# A nanobody against ADINL_0581, mutation by mutation

The surface this nanobody covers is a stretch of beta strand, the loops nearby and a few helix side chains, with aromatic residues and arginines scattered across it. It belongs to ADINL_0581, a UPF0102 protein from Gammaproteobacteria. Every structure here is predicted, and each effect comes from a computed assessment of the interface rather than a measurement.

The target sequence: MDRHSLGKDAERNAENWLETQGLQLIQRNMRCRLGEIDLIMTDGESLIFIEVRQRNTRAFGGAAASVDWRKQRKLLRAARYFLAANPAWSKHPCRFDVIAYEGNDIPLWYRNAFQN

The starting nanobody: QVQLVESGGGLVQAGGSLRLSCAASRRTSSIYEMAWFRQAPGKEREFVAKIEWSSGSTTYGDSVKGRFTISRDKGKNTVYLQMDSLKPEDTAVYYCAAELKYYRGKVQVYEVYWGQGTQVTVSS

Predicted starting complex, target first:
Amino acid sequence: MDRHSLGKDAERNAENWLETQGLQLIQRNMRCRLGEIDLIMTDGESLIFIEVRQRNTRAFGGAAASVDWRKQRKLLRAARYFLAANPAWSKHPCRFDVIAYEGNDIPLWYRNAFQN
Amino acid sequence: QVQLVESGGGLVQAGGSLRLSCAASRRTSSIYEMAWFRQAPGKEREFVAKIEWSSGSTTYGDSVKGRFTISRDKGKNTVYLQMDSLKPEDTAVYYCAAELKYYRGKVQVYEVYWGQGTQVTVSS
Repeated sequence: MDRHSLGKDAERNAENWLETQGLQLIQRNMRCRLGEIDLIMTDGESLIFIEVRQRNTRAFGGAAASVDWRKQRKLLRAARYFLAANPAWSKHPCRFDVIAYEGNDIPLWYRNAFQN
Repeated sequence: QVQLVESGGGLVQAGGSLRLSCAASRRTSSIYEMAWFRQAPGKEREFVAKIEWSSGSTTYGDSVKGRFTISRDKGKNTVYLQMDSLKPEDTAVYYCAAELKYYRGKVQVYEVYWGQGTQVTVSS
């Protein structure tokens, strides 16, 4: 299975599963000059920016953390772009989540994985 | 909902010591790891130390090995950072973080809580 097909399937699987957890979709694949966000959802109170990955991500430590910080900066900039374009959300709490698939259909859910 | 409260920051002379504390606001059996991070102005957030909650296993960033010691008190849901031989480059806001682990059905959930941070300033 190619990476494009796996990535598309993973994003839709994550969206569907998160909906069973009480989240509601706002937008898919938001893109701007500064970056992109795979899913934007809400639990009715908070705005949740979601990255879907094909690999495990640990929040604490490790050499990969410095690379992840660069990606986090791009995600933060894309989120700020979204908030500027959608001022109705500007006073809501926001957080960043990660959904990770480690070669199987059962994801790992990292809630509030990035400090914003 | 878990809230993290840091304390113990302040101003200290180079070569001095400080001890930071971070208490989780509620008792929970779900704490998997607690950690300290720091961020100096204009720099990326840097990993400082972590402690695995059940085993007590510790990991340190290279820049603090041998000078900083992380420890925990499971009964108080509190993590500590003893900082010795402080240098001006240790000046930063220090953040506490806790990673909780639990399940929603078959899905493992890792939920991260961040403290508001405490300032440490080391003068020459």

Numbering is sequential along each chain, with no antibody scheme. At the start, the binder's CDR3 pairs with the target's strand, Leu108 to Arg111. Several binder residues surround the target's Phe60, and the framework meets its Trp69, Arg73 and Gln115. A script chooses the mutations, and each round is compared with the current lead, the best design so far.

## Round 1: R104N+K106Y

What happens when two basic CDR3 residues become neutral? Predicted binding is sharply reduced, and the model cannot place the nanobody reliably. Before the change, the binder's Arg104 hydrogen-bonds to the target's Gln21, despite lying near the target's Arg111, and the binder's Lys106 rests against the target's Ile106. Asparagine may be too short to reach Gln21, though either mutation could be responsible.

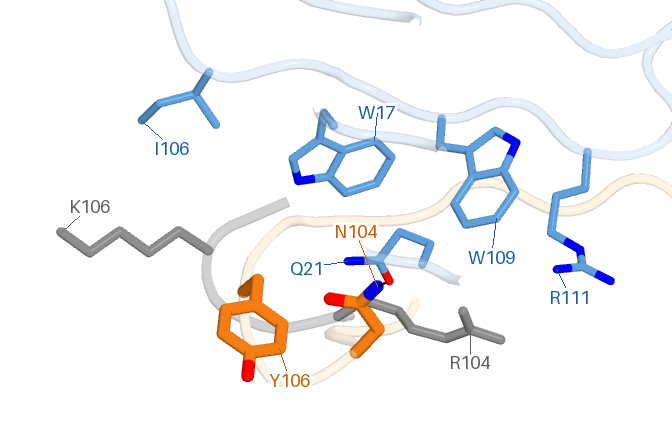
R104N+K106Y, with old side chains in gray, new ones in orange and target residues, including Gln21, Ile106 and Arg111, in blue. In every panel, a dashed line is a polar contact in that particular model; the text goes by what most predictions agree on, which may be fewer bonds.

## Round 2: E111Q+Y113S

How do a glutamine and a serine fare late in CDR3? The calculation disfavors them. The binder's Glu111 forms a salt bridge with the target's Arg111, which glutamine replaces with a hydrogen bond. Binder position 113 has no steady contact either way, and the binder's Arg45 loses a backbone hydrogen bond to the target's Trp69. Losing the charge pair is a plausible cause, but it is not tested alone.

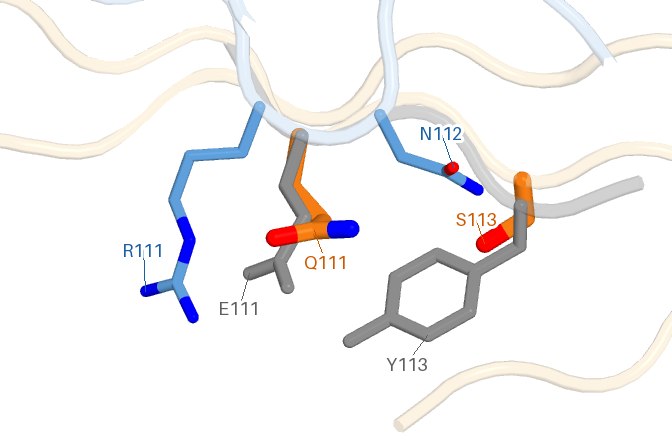
E111Q+Y113S beside the target's Arg111 and Asn112.

## Round 3: Q108E+V112T

What about a new acid and a new hydroxyl in CDR3? Predicted binding is greatly reduced, with no dependable pose. The binder's Gln108 originally lies against the target's Leu108 and pairs its backbone with Trp109, while the binder's Val112 makes backbone bonds to the target's Arg111 and Asn112. Both replacements could in principle keep those bonds, so the contacts leave the drop unexplained.

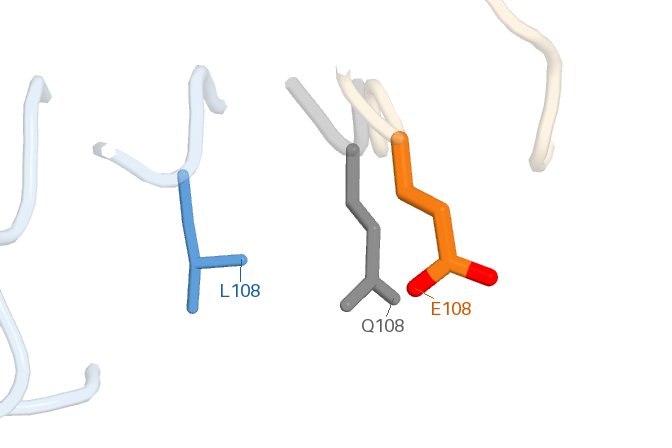
Q108E next to the target's Leu108.

## Round 4: K50E

Does reversing a charge in CDR2 matter? Predicted binding is essentially unchanged. The binder's Lys50 only grazes the target's Phe60, and glutamate grazes Phe60 and Gly62. The binder's Trp114 picks up a hydrogen bond to the backbone of the target's Asn112, but the starting design remains the current lead.

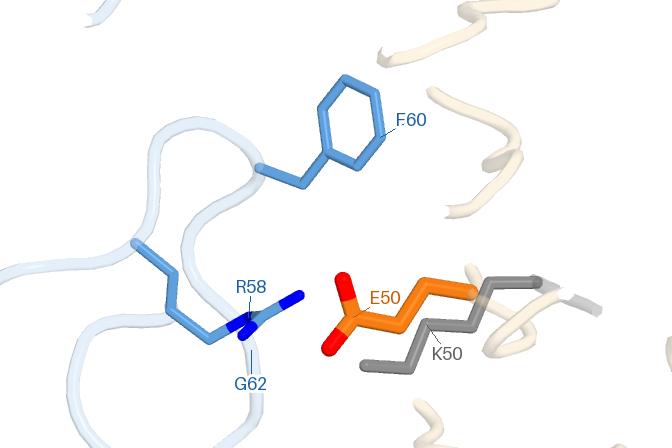
K50E with the target's Arg58, Phe60 and Gly62.

## Round 5: V112T

What does threonine do by itself? Predicted binding is improved, and V112T becomes the current lead. Threonine keeps valine's backbone bonds while adding a hydrogen bond to the target's Arg58 and packing against Phe60. The binder's Phe47 now meets the target's Gly62, and its Trp114 bonds to the backbone of the target's Asn112, although its Arg45 loses the backbone bond to Trp69.

Threonine has valine's branched shape plus a hydroxyl, which probably suits a spot between an arginine and an aromatic ring. The result also points to Q108E as the liability in round 3.

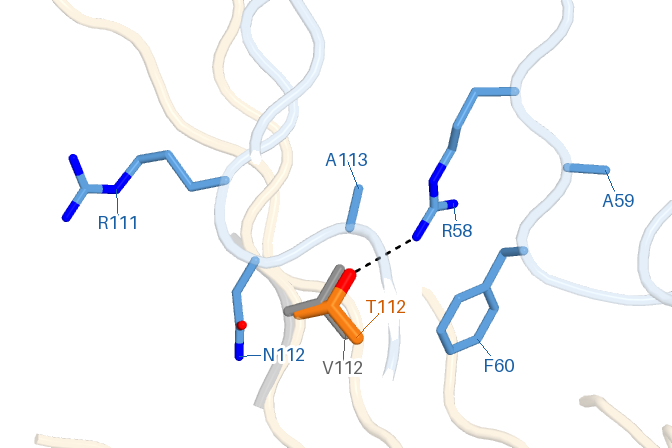
V112T among the target's Arg58, Phe60, Arg111 and Asn112.

## Round 6: Q108E+Y110L

How do glutamate and leucine do along the paired strand? The calculation strongly disfavors them and finds no convincing pose. In the current lead, the binder's Tyr110 lies against the target's own Tyr110 and pairs its backbone with Trp109 and Arg111. Losing that ring while putting a charge beside the target's nonpolar Leu108 may be too much together.

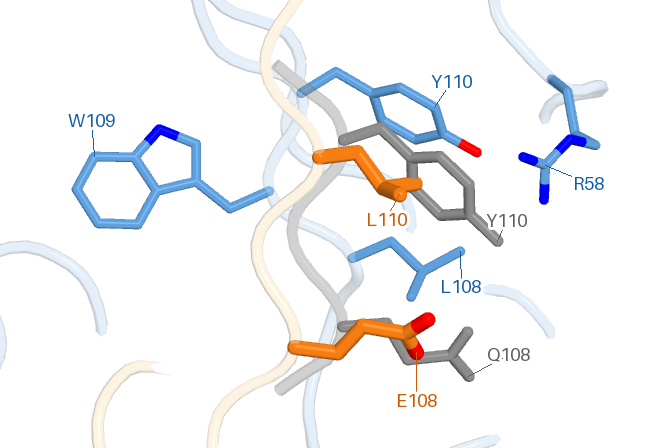
Q108E+Y110L with the target's Arg58, Leu108, Trp109 and Tyr110.

## Round 7: K50E

How does the CDR2 charge reversal behave alongside Thr112? This time predicted binding is reduced. The binder's Lys50 skims the target's Gly61, whereas glutamate presses against Phe60. That added contact does not explain the loss, and the contrast with round 4 shows that an effect can depend on the rest of the design.

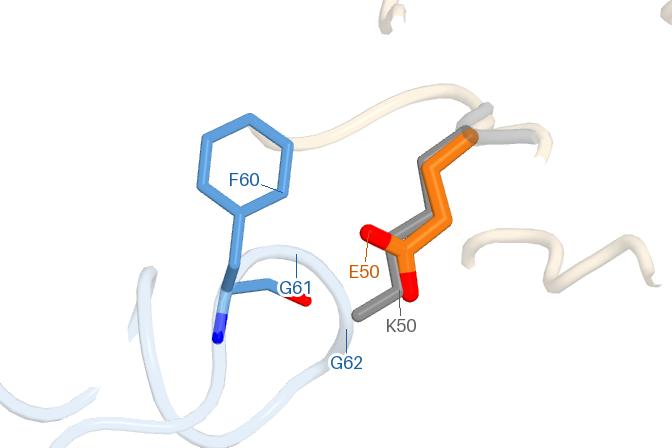
K50E near the target's Phe60, Gly61 and Gly62.

## Round 8: Q108E+T112F

What if Glu108 comes with phenylalanine at 112? Predicted binding stays about level, so the current lead stands. The binder's Glu108 keeps glutamine's contacts. Its Phe112 retains the backbone bonds and gives up the hydrogen bond to the target's Arg58, but spreads across the target's Ala59, Phe60, Tyr110, Asn112 and Ala113. The binder's Lys50 also bonds to the backbone of Phe60. The broader packing may offset a cost from Glu108.

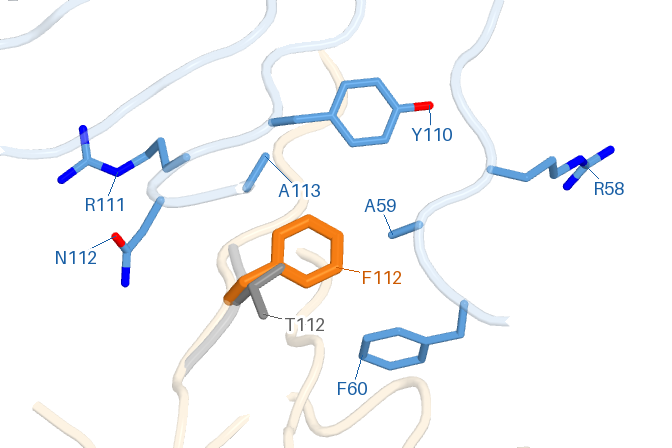
T112F with the target's Ala59, Phe60, Tyr110, Asn112 and Ala113.

## Round 9: S29F+A98K

What comes of larger side chains in CDR1 and early CDR3? The calculation favors the pair, which joins V112T in the current lead. The contacts do not say why: binder position 29 has no steady partner before or after, and position 98 only brushes the target's Phe60. An indirect effect on loop shape is possible, and neither mutation can take the credit alone.

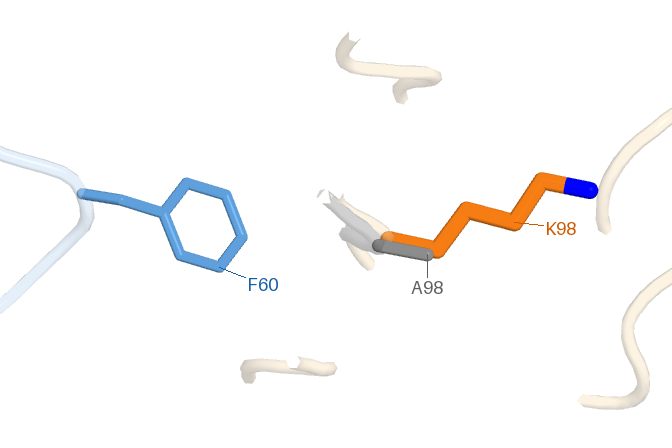
A98K near the target's Phe60.

## Round 10: V109F

How does an aromatic ring do in the middle of the CDR3 strand? Predicted binding is reduced. Like valine, phenylalanine sits against the target's Trp109 and Arg111, and the binder's Phe37 gains contact with Phe60. However, the binder's Arg104 loses its packing on the target's Trp17 and its hydrogen bond to Gln21, and no longer lies near Arg111. The bulkier ring probably crowds that arginine out of place.

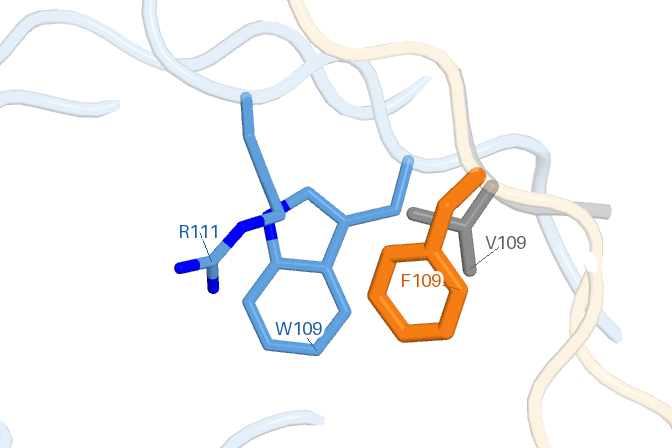
V109F beside the target's Trp109 and Arg111.

## Round 11: A97I+Y102F

What do two more hydrophobic CDR3 residues bring? The pair is disfavored by the calculation. The binder's Ala97 touches the target's Phe60, but isoleucine finds no steady partner. Phenylalanine at binder position 102 lacks the hydroxyl and loses tyrosine's hydrogen bond to the target's Arg111.

The pose shifts. The binder's Glu33 and Ala35 leave Phe60, and its Glu44 trades a salt bridge with the target's Arg73 for contact with Trp69. The binder's Glu99 gains a bond to the backbone of the target's Ala63. Crowding at 97 could explain the movement, though both mutations may contribute.

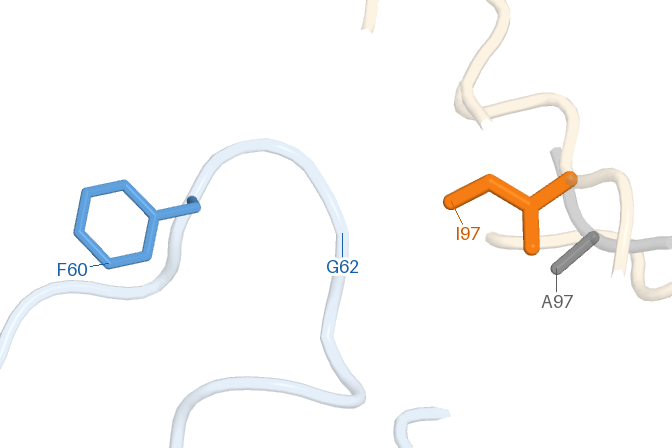
A97I with the target's Phe60 and Gly62.

## Round 12: Q108H+T112H

What is the effect of two histidines in CDR3? Predicted binding is reduced. The binder's His108 keeps glutamine's contacts. Its Thr112, which in this lead no longer bonds to the target's Arg58, gives way to a ring that keeps Phe60, adds packing on the target's Tyr110, Asn112 and Ala113, and makes another bond to the backbone of Arg111. The binder's Glu33 also regains a salt bridge to Arg58. These gains leave the decline unexplained.

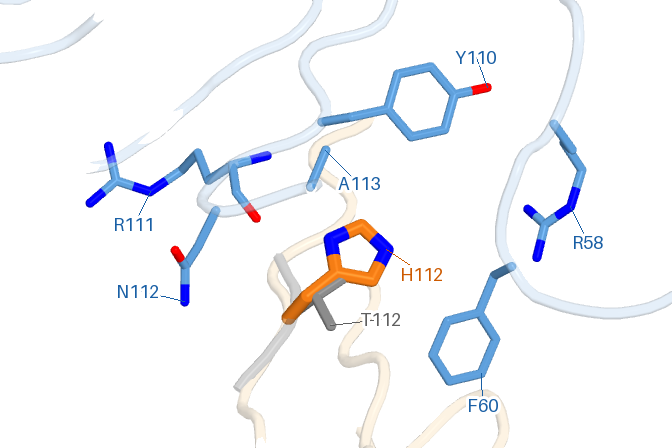
T112H among the target's Phe60, Tyr110, Arg111, Asn112 and Ala113.

## Round 13: R104Y

What happens with tyrosine at 104? Predicted binding is heavily reduced, and no trustworthy pose emerges. The binder's Arg104 lies against the target's Trp17 while hydrogen-bonding to Gln21. Tyrosine can also pack and donate a hydrogen bond, but its rigid, neutral ring probably cannot match arginine's reach and charge.

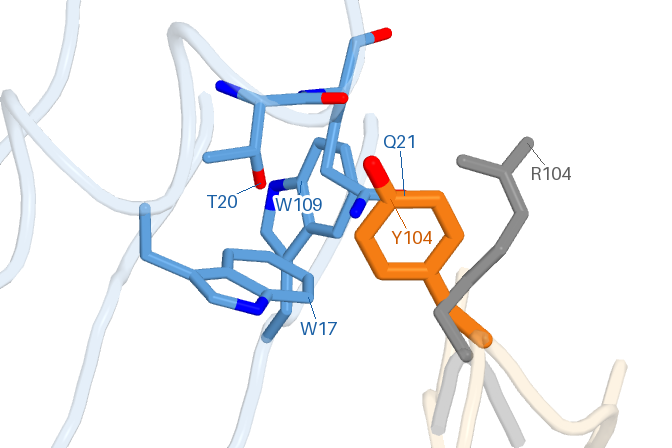
R104Y with the target's Trp17, Thr20, Gln21 and Trp109.

## Round 14: Q108E+E111Q

Does it matter where the CDR3 strand carries its acid? The swap is strongly disfavored by the calculation, leaving the pose uncertain. Net charge is preserved, but the binder gives up its salt bridge to the target's Arg111 and puts the carboxylate at the position facing Leu108. Placement appears to matter more than total charge.

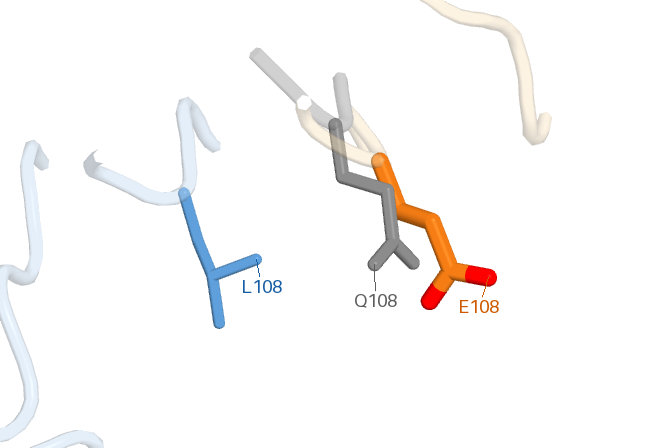
Q108E beside the target's Leu108.

## Round 15: Y110P+Y113K

How do proline and lysine fare in CDR3? Predicted binding is much reduced, and the model settles on no clear pose. The binder's Tyr110 pairs its backbone with the target's Trp109 and Arg111, while its Tyr113 hardly meets the target's Asn112. Proline has no backbone NH to donate, so broken strand pairing is the likelier cause, although the lysine is not tested separately.

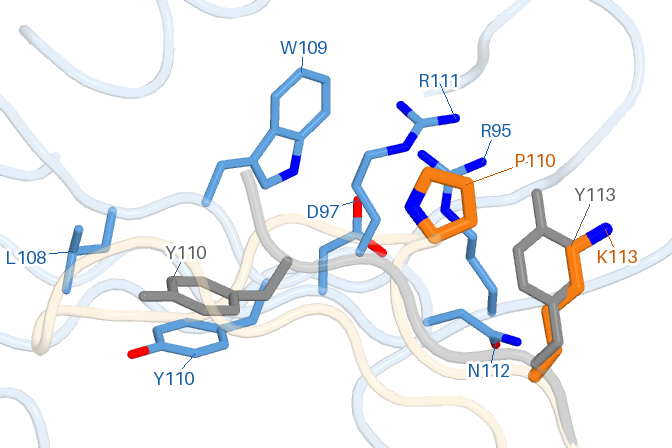
Y110P+Y113K with the target's Trp109, Tyr110, Arg111 and Asn112.

## Round 16: E33A+E99A

What if a glutamate in CDR1 and another in CDR3 become alanine? The calculation strongly disfavors this and cannot position the binder with confidence. Both glutamates flank the target's Phe60 in the current lead, and both form salt bridges with its Arg58 in the starting design. Shortening them probably strips packing from the ring and removes negative charge near the arginine.

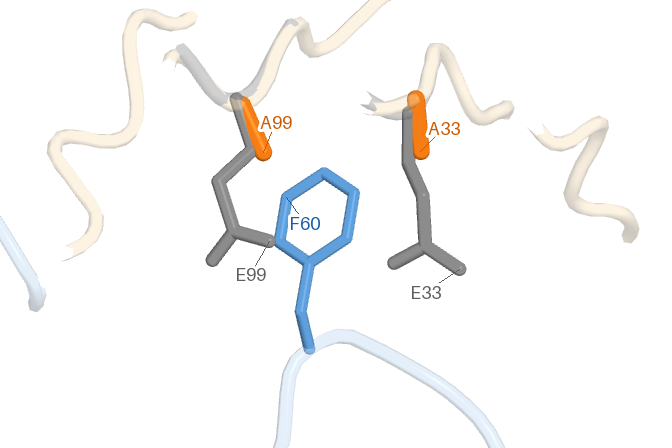
E33A+E99A around the target's Phe60.

## Round 17: E99M+Y110L

What do methionine and leucine do in CDR3? With this pair, predicted binding is reduced. The binder's Leu110 keeps the strand pairing and the contact with the target's Tyr110. Its Met99, however, leaves the target's Phe60 and only skims Gly61 and Gly62. The pose shifts, taking the binder's Glu33 and Ala35 off Phe60 and moving its Glu44 from Arg73 to Trp69. The disturbed Phe60 site suggests E99M matters more, though neither mutation is isolated.

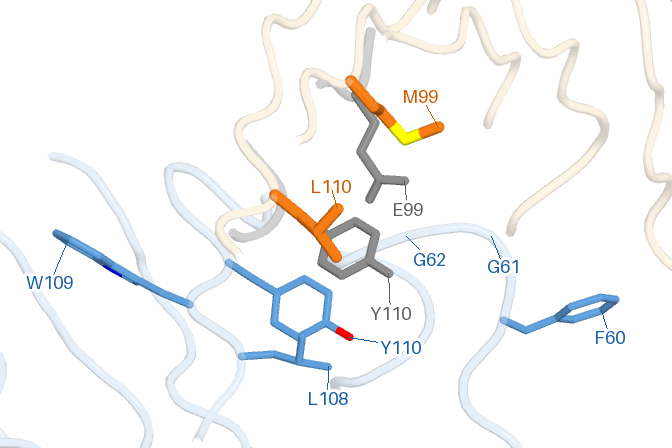
E99M+Y110L with the target's Phe60, Gly61, Gly62, Trp109 and Tyr110.

## Round 18: A97Q

How does a longer, polar side chain behave at 97? It is disfavored by the calculation. Glutamine loses alanine's contact with the target's Phe60, and the shifted pose pulls the binder's Glu33 and Ala35 off that ring too. The binder's Glu44 replaces its Arg45 against the target's Trp69. Isoleucine accompanies a similar shift in round 11, so size is the likely problem.

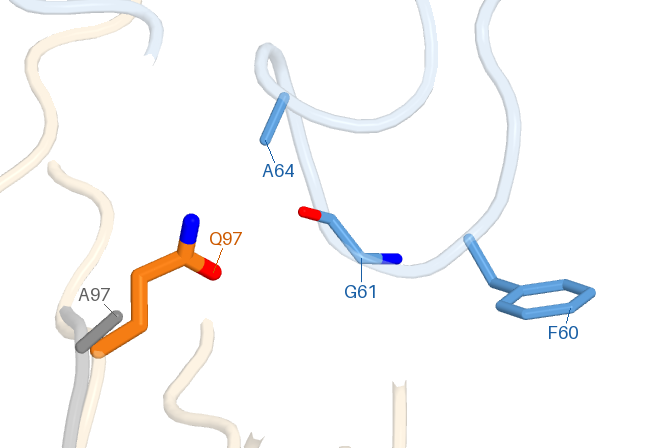
A97Q near the target's Phe60, Gly61 and Ala64.

## Round 19: R104M

What about methionine at 104? Predicted binding is sharply reduced, with no reliable placement of the binder. Methionine is long and flexible, but it lacks arginine's charge and cannot donate a hydrogen bond to the target's Gln21. Together with R104Y, this suggests that the guanidinium group matters beside the target's Trp17 and Gln21.

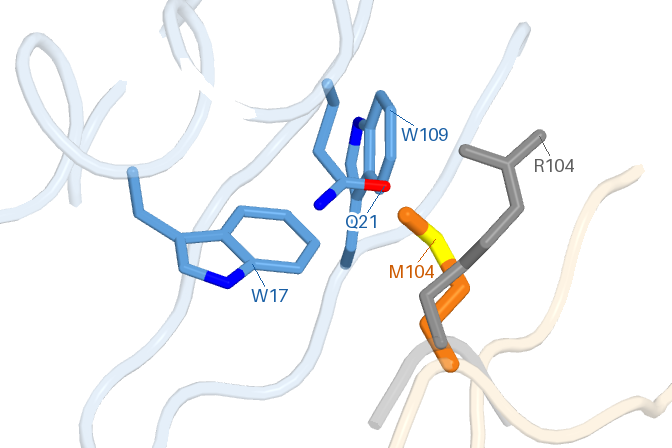
R104M with the target's Trp17, Gln21 and Trp109.

## The best design

The best design comes from round 9 and carries S29F+A98K+V112T. Its interface is modelled with confidence, and its predicted binding is greatly improved over the start.

Its sequence: QVQLVESGGGLVQAGGSLRLSCAASRRTFSIYEMAWFRQAPGKEREFVAKIEWSSGSTTYGDSVKGRFTISRDKGKNTVYLQMDSLKPEDTAVYYCAKELKYYRGKVQVYETYWGQGTQVTVSS

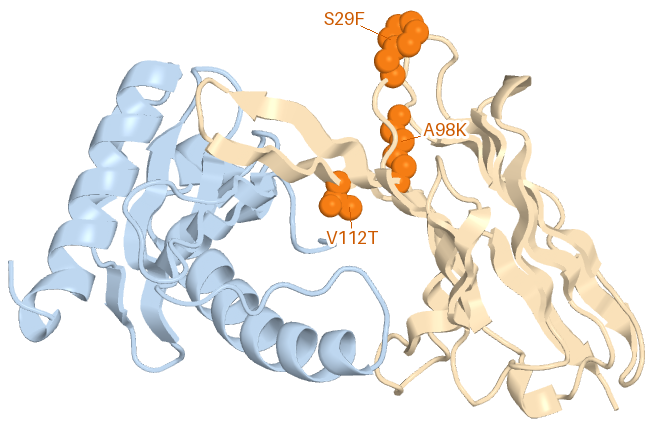
The final complex, with the target in pale blue, the binder in pale orange and side chains that differ from the start as orange spheres.

## What this target wants

The predictions favor a CDR3 that pairs its backbone with the target's Trp109 and Arg111. Along that strand, they prefer the binder's neutral Gln108, compact Val109, Tyr110 and acidic Glu111, which faces the target's Arg111. Threonine at binder position 112 improves on valine, while larger rings, tried only in pairs, bring no net gain.

They also favor enclosing the target's Phe60 with the binder's small Ala35 and Ala97, its Glu33 and Glu99, and Thr112. The binder's Arg104 is preferred against the target's Trp17 and Gln21, and no replacement tried there holds a clear pose. The framework's Phe37, Glu44 and Arg45 cover the target's Trp69, Arg73 and Gln115, though their importance is untested. Phe29 and Lys98 in the binder are favored as a pair, for reasons the contacts do not reveal.

The calculations argue against bulk at binder positions 97 and 109, proline in the paired strand, and removing the acids at 33, 99 and 111. Glutamate at 108 is tolerated only alongside Phe112, and glutamate at 50 offers no predicted benefit.